# Design review: a minibinder against V-type ATP synthase subunit F

The target was V-type ATP synthase subunit F from unclassified Candidatus Latescibacteria.

Target sequence: MKLWTVGDDFFVGTFRLMGAGGTVVEDPEEARREVERLLEEGDVGVVLVSQTIADSLGDAFSSYIERRDLPLVLAVPDGKAPAKGVEDVMRVLRASLGVTF

Starting binder sequence: SNEKEYLKRKLRIVKIVVKNIDDRSELRALIFVIFFLLEEGEADPKYQEKLERYKEQFENGEISVEEIKEKLIEFIEEVLNS

Folding the sequences together gives this model.
Amino acid sequence: MKLWTVGDDFFVGTFRLMGAGGTVVEDPEEARREVERLLEEGDVGVVLVSQTIADSLGDAFSSYIERRDLPLVLAVPDGKAPAKGVEDVMRVLRASLGVTF
Amino acid sequence: SNEKEYLKRKLRIVKIVVKNIDDRSELRALIFVIFFLLEEGEADPKYQEKLERYKEQFENGEISVEEIKEKLIEFIEEVLNS
């Protein structure tokens, strides 16, 4: 079982340093199709989607975060969209990566 | 509350994921996911402090992959029962 990320080059690259695979995509509709593919893959436990993409999808994304089964789908701040707690999330992310980055 | 129940629902799923991941780097990423959920769900800061100590022990090599998995499952159960 694995974690997977969906976002731009920087978002996916950041999580690859943490050990999560990802798909680089910036177009929201392409991202939605990728999330649907990941829901069907069977070995994905968590899908992390950039907040910019999640915001662009609006209500279509809400159904993913309300899921009750595997995989868990989350919107994660990417530094482009205003989100409560962005600084806190980035602090945790930097601590998890240590001095490597 | 709705936020507490929402947090607990997500943590039940994450517990299943913890049981099925053995890769050291993916367990690091999963610890980040748990931090993120605690913050989003406005959990008591004591839980974030406890998780930080487990993360440090794991990163320093003080506990093994099997040990961190056991501690994360126990931790999640503690939050679920709060």
């Amino acid at each position: 079982m694995k974690l997977w990320t969906v976002g731009d080059d920087f978002f996916v690259g950041t999580f690859r340093l943490m050990g999560a695979g990802g798909t680089v995509v910036e177009d929201p509709e392409e991202a939605r199709r990728e999330v649907e593919r990941l829901l069907e893959e069977g070995d994905v436990g968590v899908v992390l989607v950039s907040q910019t993409i999640a915001d662009s999808l609006g209500d279509a994304f809400s159904s993913y975060i309300e899921r009750r089964d595997l995989p868990l789908v989350l919107a994660v701040p990417d530094g482009k969209a205003p989100a409560k707690g962005v600084e806190d999330v980035m602090r945790v992310l930097r601590a998890s990566l240590g001095v490597t980055f | 509350s709705n936020e507490k129940e929402y947090l607990k629902r997500k943590l039940r799923i994450v517990k299943i994921v913890v049981k099925n991941i053995d890769d050291r780097s993916e367990l690091r990423a999963l610890i980040f996911v748990i931090f993120f959920l605690l913050e989003e769900g406005e959990a008591d800061p004591k839980y974030q402090e406890k998780l930080e100590r487990y993360k440090e022990q794991f990163e320093n090599g003080e506990i093994s992959v099997e040990e961190i998995k056991e501690k994360l499952i126990e931790f999640i159960e503690e939050v679920l029962n709060s």

All structures and binding effects described here were predicted by computation, not measured in a laboratory.

## 1. I21L

Should I21L be adopted, the prediction ran, the target would be held far more weakly than by the starting design, the first reference. The binder's loop residue Ile21 had grazed target Met1 and Leu3, and the mutant could not be placed reliably. Such light contacts did not explain the loss.

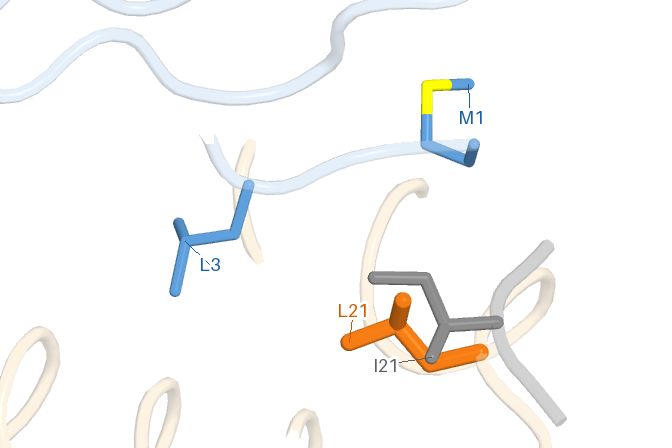
I21L near target Met1 and Leu3, with the old side chain gray, the new one orange and target residues blue. Dashes in these pictures mark polar contacts in a single prediction; the text goes by what most predictions agree on, which may be fewer bonds.

## 2. N20R

N20R likely favored complex formation, by a large predicted margin, and the mutant became the reference. On the binder's first helix, Asn20 and Arg20 both lay against target Met1. Arginine's longer chain may have covered it better, but no new partner accounted for the gain.

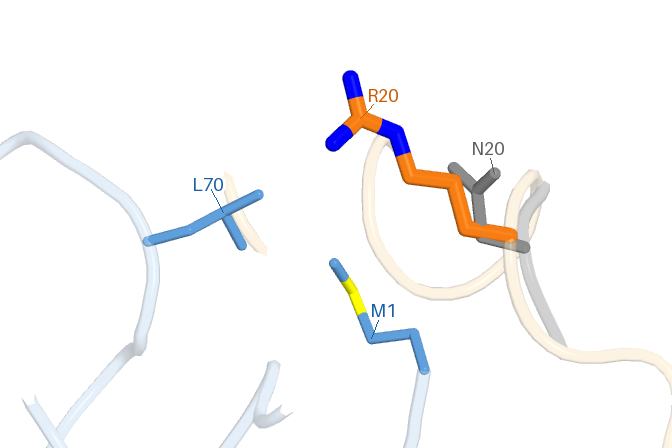
N20R beside target Met1 and Leu70.

## 3. A29G

Predicted affinity after A29G was essentially unchanged, and alanine stayed. On the binder's second helix, Ala29 had rested on target Met18, whereas glycine only brushed Met18 and Leu3. Binder Glu26 gained target Gly19 while binder Val33 lost target Leu48, possibly an even trade.

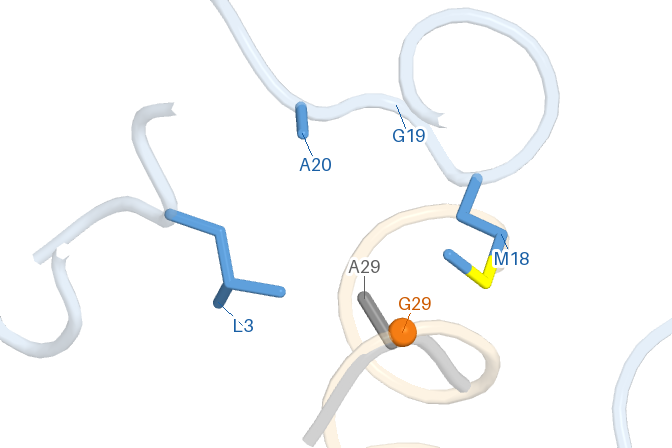
A29G among target Leu3, Met18, Gly19 and Ala20.

## 4. R9K+R20I

Modeled here was R9K+R20I, which appeared to impair binding severely. Binder Arg9 had touched target Arg68 despite their like charges, and binder Arg20 had met target Met1. No dependable complex emerged. Both swaps removed an arginine's reach, and neither could be blamed alone.

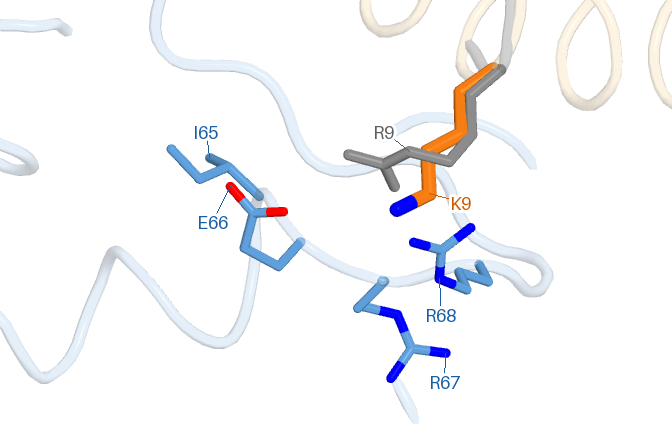
R9K overlaid on the reference pose, near target Glu66, Arg67 and Arg68.

## 5. L37F+E39D

With L37F+E39D, the target was expected to be held far more weakly. Binder Leu37 had contacted target Leu74, and binder Glu39 had sat against the similarly charged target Asp88. The mutant found no convincing fit. Phenylalanine may have crowded the interface, while aspartate retained the negative charge.

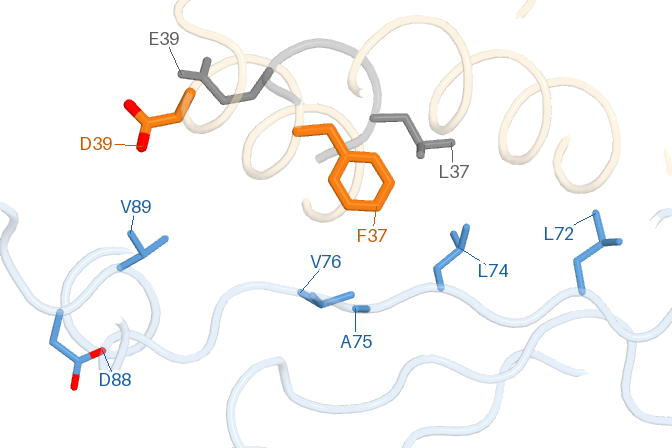
L37F+E39D with target Leu74, Asp88 and their neighbors.

## 6. K10F+L30T

K10F+L30T likely disfavored complex formation, and the computed loss was large. Binder Lys10 had lain across target Leu72 and Leu74, and binder Leu30 against target Leu3. The mutant's placement was uncertain. Either a rigid ring replacing a flexible chain or a small polar residue replacing leucine could have spoiled this hydrophobic packing.

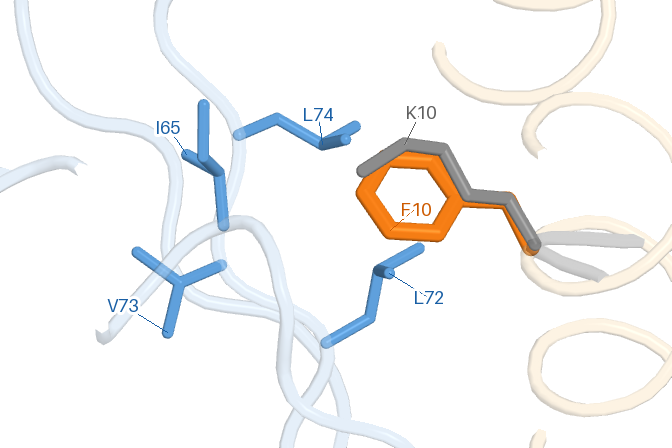
K10F overlaid on the reference pose, near target Ile65, Leu72 and Leu74.

## 7. K55E

After K55E, computed affinity stayed about level, and the reference stood. Lys55, on the binder's third helix, had skimmed target Ala95 and Ser96; glutamate skimmed only Ser96. The position was probably too peripheral for charge reversal to matter.

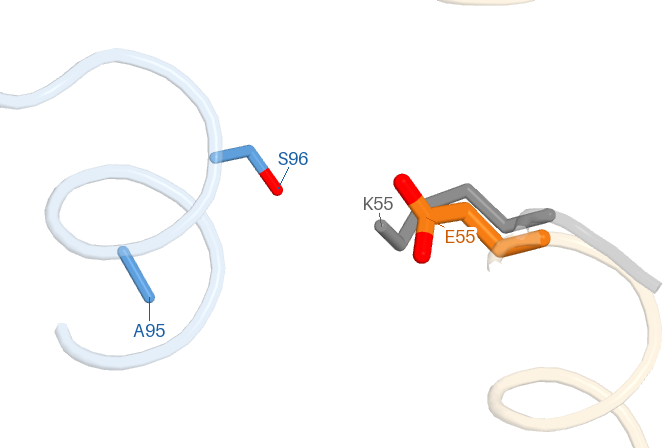
K55E near target Ala95 and Ser96.

## 8. K10M+I13F

When K10M+I13F was modeled, it appeared to weaken binding greatly. Binder Lys10 had covered target Leu72 and Leu74, while binder Ile13 had nestled among target Arg68, Leu70 and Leu72. No trustworthy arrangement remained. Phenylalanine may have been too bulky, although the loss of lysine could equally have mattered.

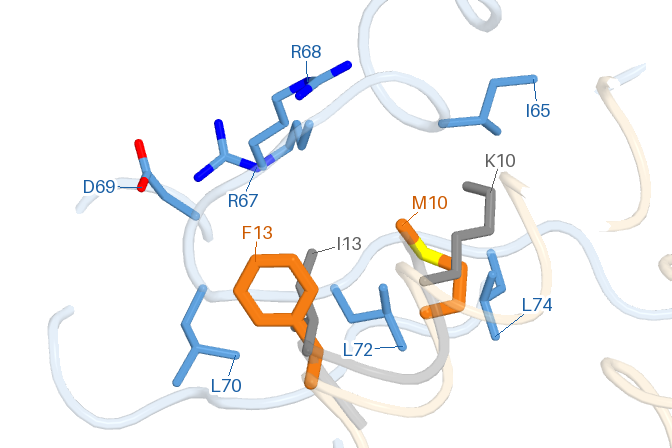
K10M+I13F with target Arg68, Leu70, Leu72 and Leu74.

## 9. Y6M+V17A

Had Y6M+V17A been adopted, the predicted hold on the target would have been much weaker. Binder Tyr6 had hydrogen-bonded to the backbone of target Ile65, whereas methionine made no lasting contact. Binder Val17 had fitted against target Met1, Gly45 and Val46, but alanine scarcely reached Val46.

The binder also shifted, its Arg9 leaving target Arg68 and its Lys10 leaving target Leu72. New contacts, including binder Val33 with target Phe15, apparently did not compensate.

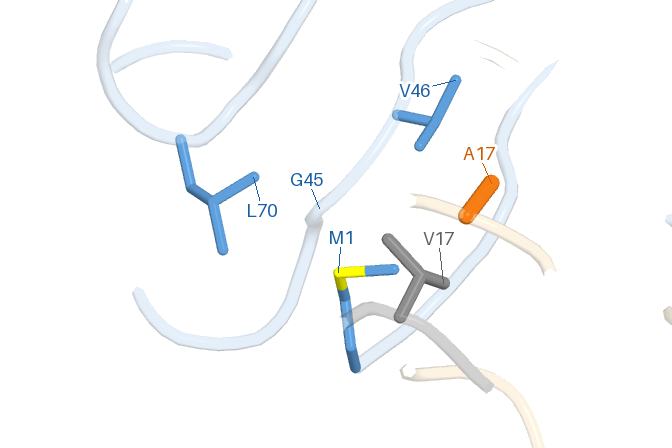
V17A facing target Met1, Gly45 and Val46.

## 10. E26M+E39K

E26M+E39K likely worked against complex formation, heavily so in the prediction. Binder Glu26 had touched target Lys2 and hydrogen-bonded to the backbone of target Leu3. Methionine spread over target Lys2, Leu3, Gly19 and Ala20 but lost that bond. Binder Lys39 met target Gly85 instead of pairing with target Asp88. Broader packing may have been a poor substitute for the hydrogen bond, though neither swap was tested alone.

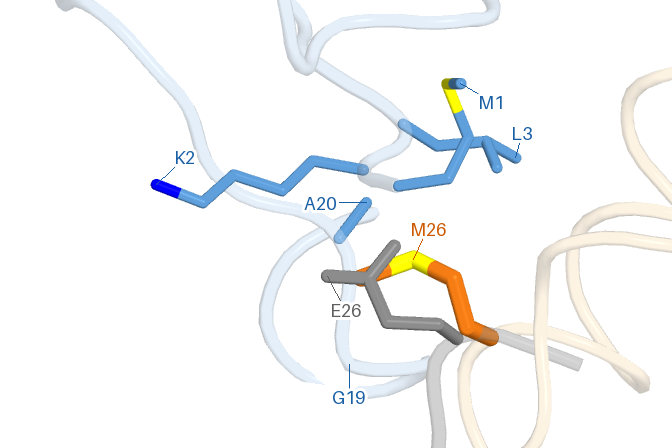
E26M among target Lys2, Leu3, Gly19 and Ala20.

## 11. V33E+F36I

Modeled affinity after V33E+F36I was sharply reduced. Binder Val33 had met target Leu48, and binder Phe36 had spanned target Leu74, Val76, Pro77 and Val89. The mutant had no well-defined binding position. Placing a charge on this nonpolar surface and removing a broad ring were both plausible causes.

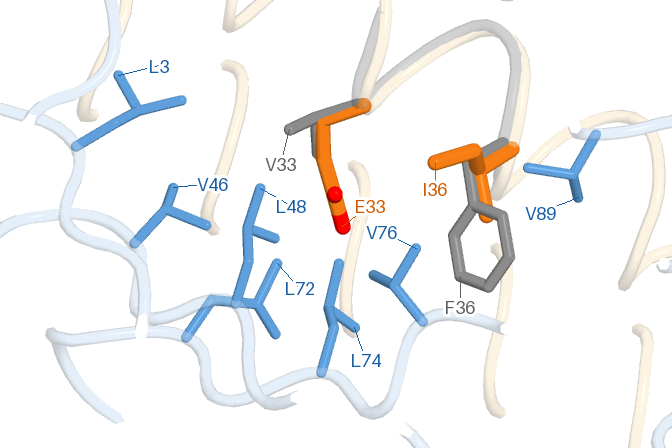
V33E+F36I overlaid on the reference pose, with target Leu48, Leu74, Val76 and Val89.

## 12. I16R+E39I

The modeled mutant was I16R+E39I, which appeared to enhance binding and became the reference, retaining N20R. Binder Ile16 had hardly reached target Leu70; arginine leaned on it and formed a salt bridge with target Asp69. Binder Ile39 kept contact with target Asp88 without glutamate's repelling charge, and added target Val89. Either swap could have supplied the gain.

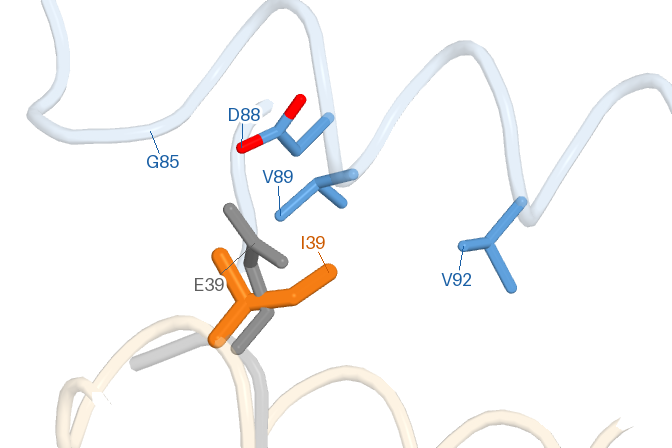
E39I near target Gly85, Asp88, Val89 and Val92.

## 13. R20L+F36M

Were R20L+F36M adopted, the target would be held more weakly, according to the prediction. Binder Leu20 still touched target Met1, although binder Val17 no longer did. Binder Met36 kept the ring's contacts with target Leu74, Val76 and Val89 but missed Pro77. Thinner packing at either site may have been responsible.

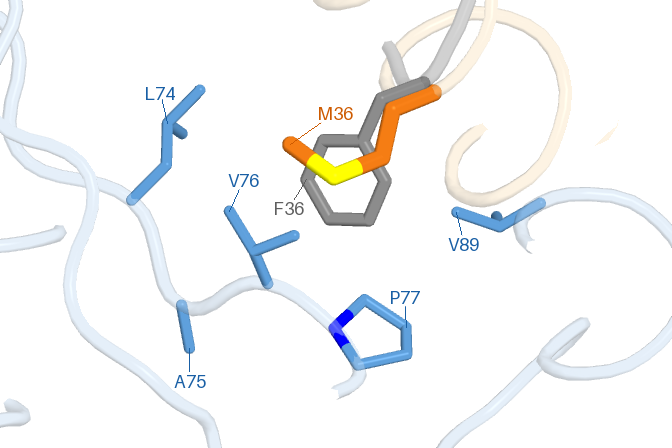
F36M against target Leu74, Val76, Pro77 and Val89.

## 14. S25E

S25E likely left complex formation unaffected in the model, and was not kept. Ser25, on the binder's second helix, had grazed target Met18 and Gly19. Glutamate also reached target Leu17, but all these contacts remained faint, suggesting a position on the rim.

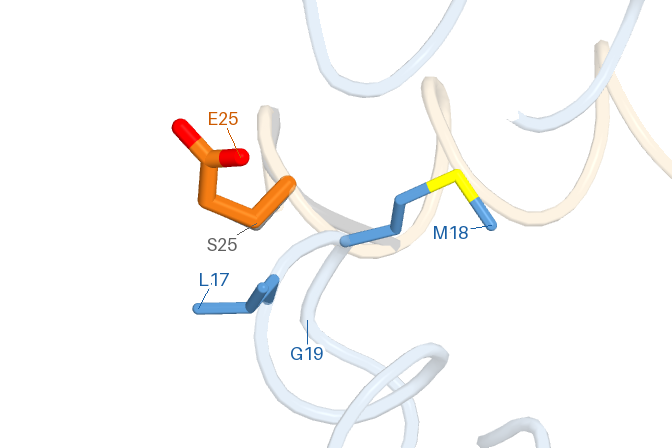
S25E beside target Leu17, Met18 and Gly19.

## 15. E40Q

Expected affinity after E40Q was about the same, so glutamate stayed. Binder Glu40 had lacked a steady partner, while glutamine hydrogen-bonded to the backbone of target Lys84. A backbone hydrogen bond also appeared between binder Arg20 and target Met1. These bonds may merely have replaced bonds to water.

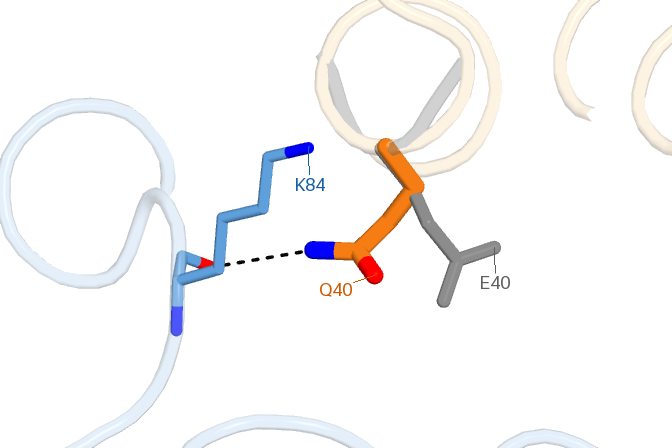
E40Q near target Lys84.

## 16. I21V+F32K

Modeling of I21V+F32K indicated badly impaired binding. Binder Val21 preserved isoleucine's contact with target Met1. Binder Phe32 had sat among target Phe15, Met18, Val76, Val89 and Leu93, whereas lysine reached only Met18 and Leu97. Binder Glu26 and Arg28 also lost their hydrogen bonds to the target backbone. Trading a ring for a charge in this hydrophobic pocket was the likelier cause, though it was not isolated.

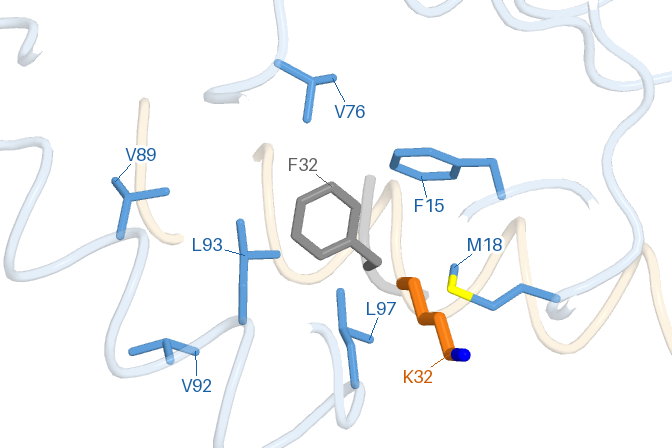
F32K among target Phe15, Met18, Val76, Val89, Leu93 and Leu97.

## 17. I21L

With I21L made in the current reference, the target was predicted to be held about equally tightly, and the swap was left out. Binder Leu21 kept target Met1 and added target Leu3, while binder Val17 lost target Met1. The same swap had been very costly in the starting design, so the intervening swaps had perhaps made the interface more tolerant.

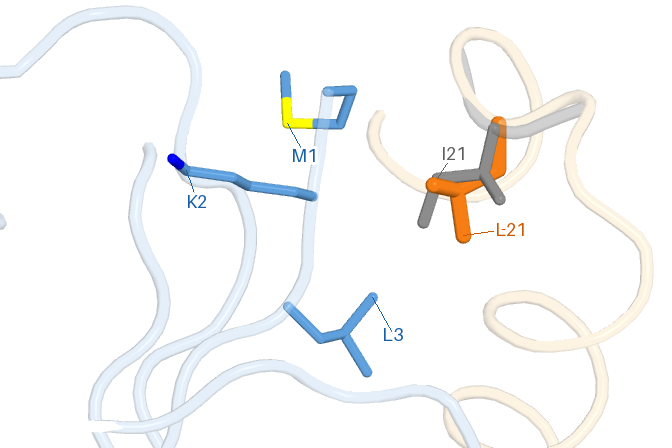
I21L beside target Met1, Lys2 and Leu3.

## 18. R16L

R16L likely had little effect on predicted complex formation, and arginine stayed. Binder Leu16 lost the salt bridge to target Asp69 and only brushed target Leu70. The bridge therefore seemed dispensable, pointing indirectly to E39I as the more useful half of I16R+E39I.

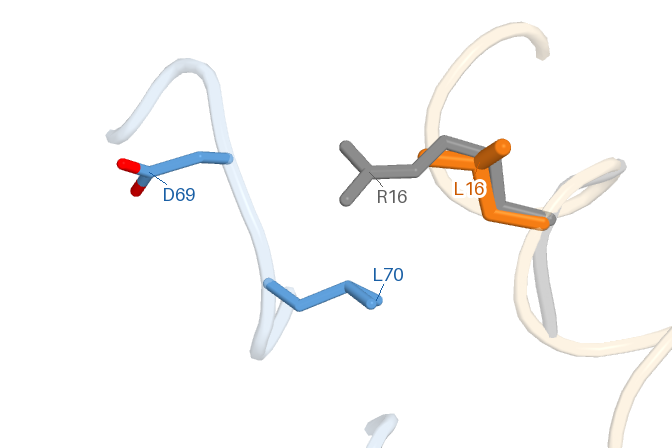
R16L near target Asp69 and Leu70.

## 19. E26Q+I39D

Predicted affinity after E26Q+I39D was reduced. Binder Gln26 stayed against target Lys2 but lost the bond to the backbone of target Leu3. Binder Asp39 gave up isoleucine's packing and returned a negative charge to the vicinity of target Asp88. Binder Arg28, Phe32 and Glu42 also lost their respective interactions with target Ser96, Val89 and Lys84. Both swaps may have contributed.

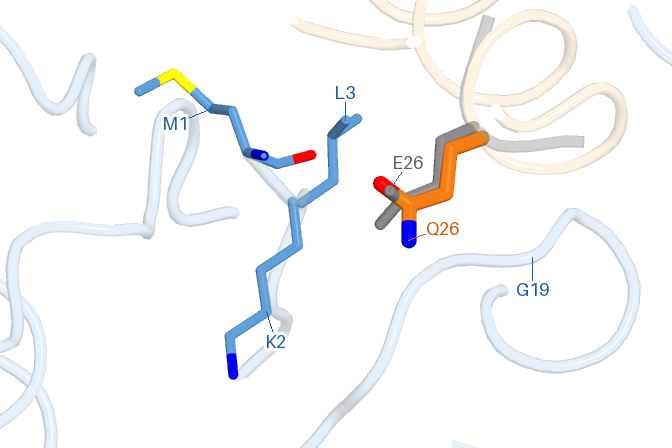
E26Q with target Met1, Lys2, Leu3 and Gly19.

## The best design and what the target wants

The best design was mutant 12, carrying I16R+N20R+E39I. It was predicted to bind far better than the start, with a confidently modeled interface.

Final binder sequence: SNEKEYLKRKLRIVKRVVKRIDDRSELRALIFVIFFLLIEGEADPKYQEKLERYKEQFENGEISVEEIKEKLIEFIEEVLNS

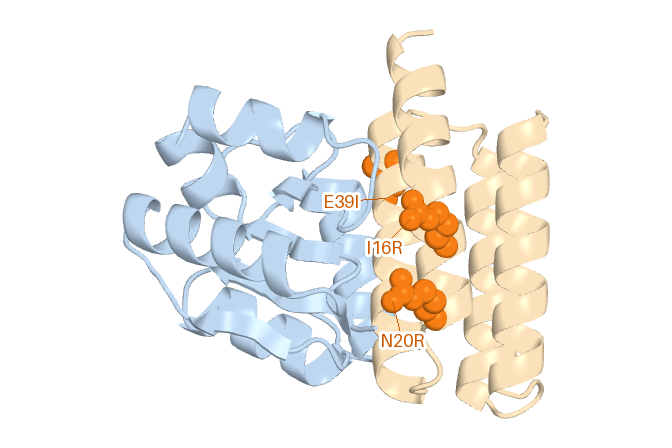
The final complex, with the target pale blue, the binder pale orange and the side chains of I16R+N20R+E39I as orange spheres.

The predictions favored a hydrophobic face on the binder's second helix: Phe32 in the pocket around target Phe15, Met18 and Leu93, Phe36 over target Leu74 and Pro77, and aliphatic Leu30, Val33 and Leu37 alongside. On the first helix, they favored keeping Lys10, Ile13 and Val17 against target Leu72, Leu70 and Val46. Mutants that charged, shrank or enlarged these binder residues fared worse, although all carried paired swaps.

Around this core, the clearest predicted preference was for binder Arg20 beside target Met1. Less directly, the predictions favored nonpolar Ile39 over a charged residue near target Asp88, and binder Glu26 with its bond to the backbone of target Leu3. Binder position 21 depended on context and was safest as isoleucine. Single swaps at binder positions 16, 25, 29, 40 and 55 made little predicted difference, even when a hydrogen bond was gained or a salt bridge lost.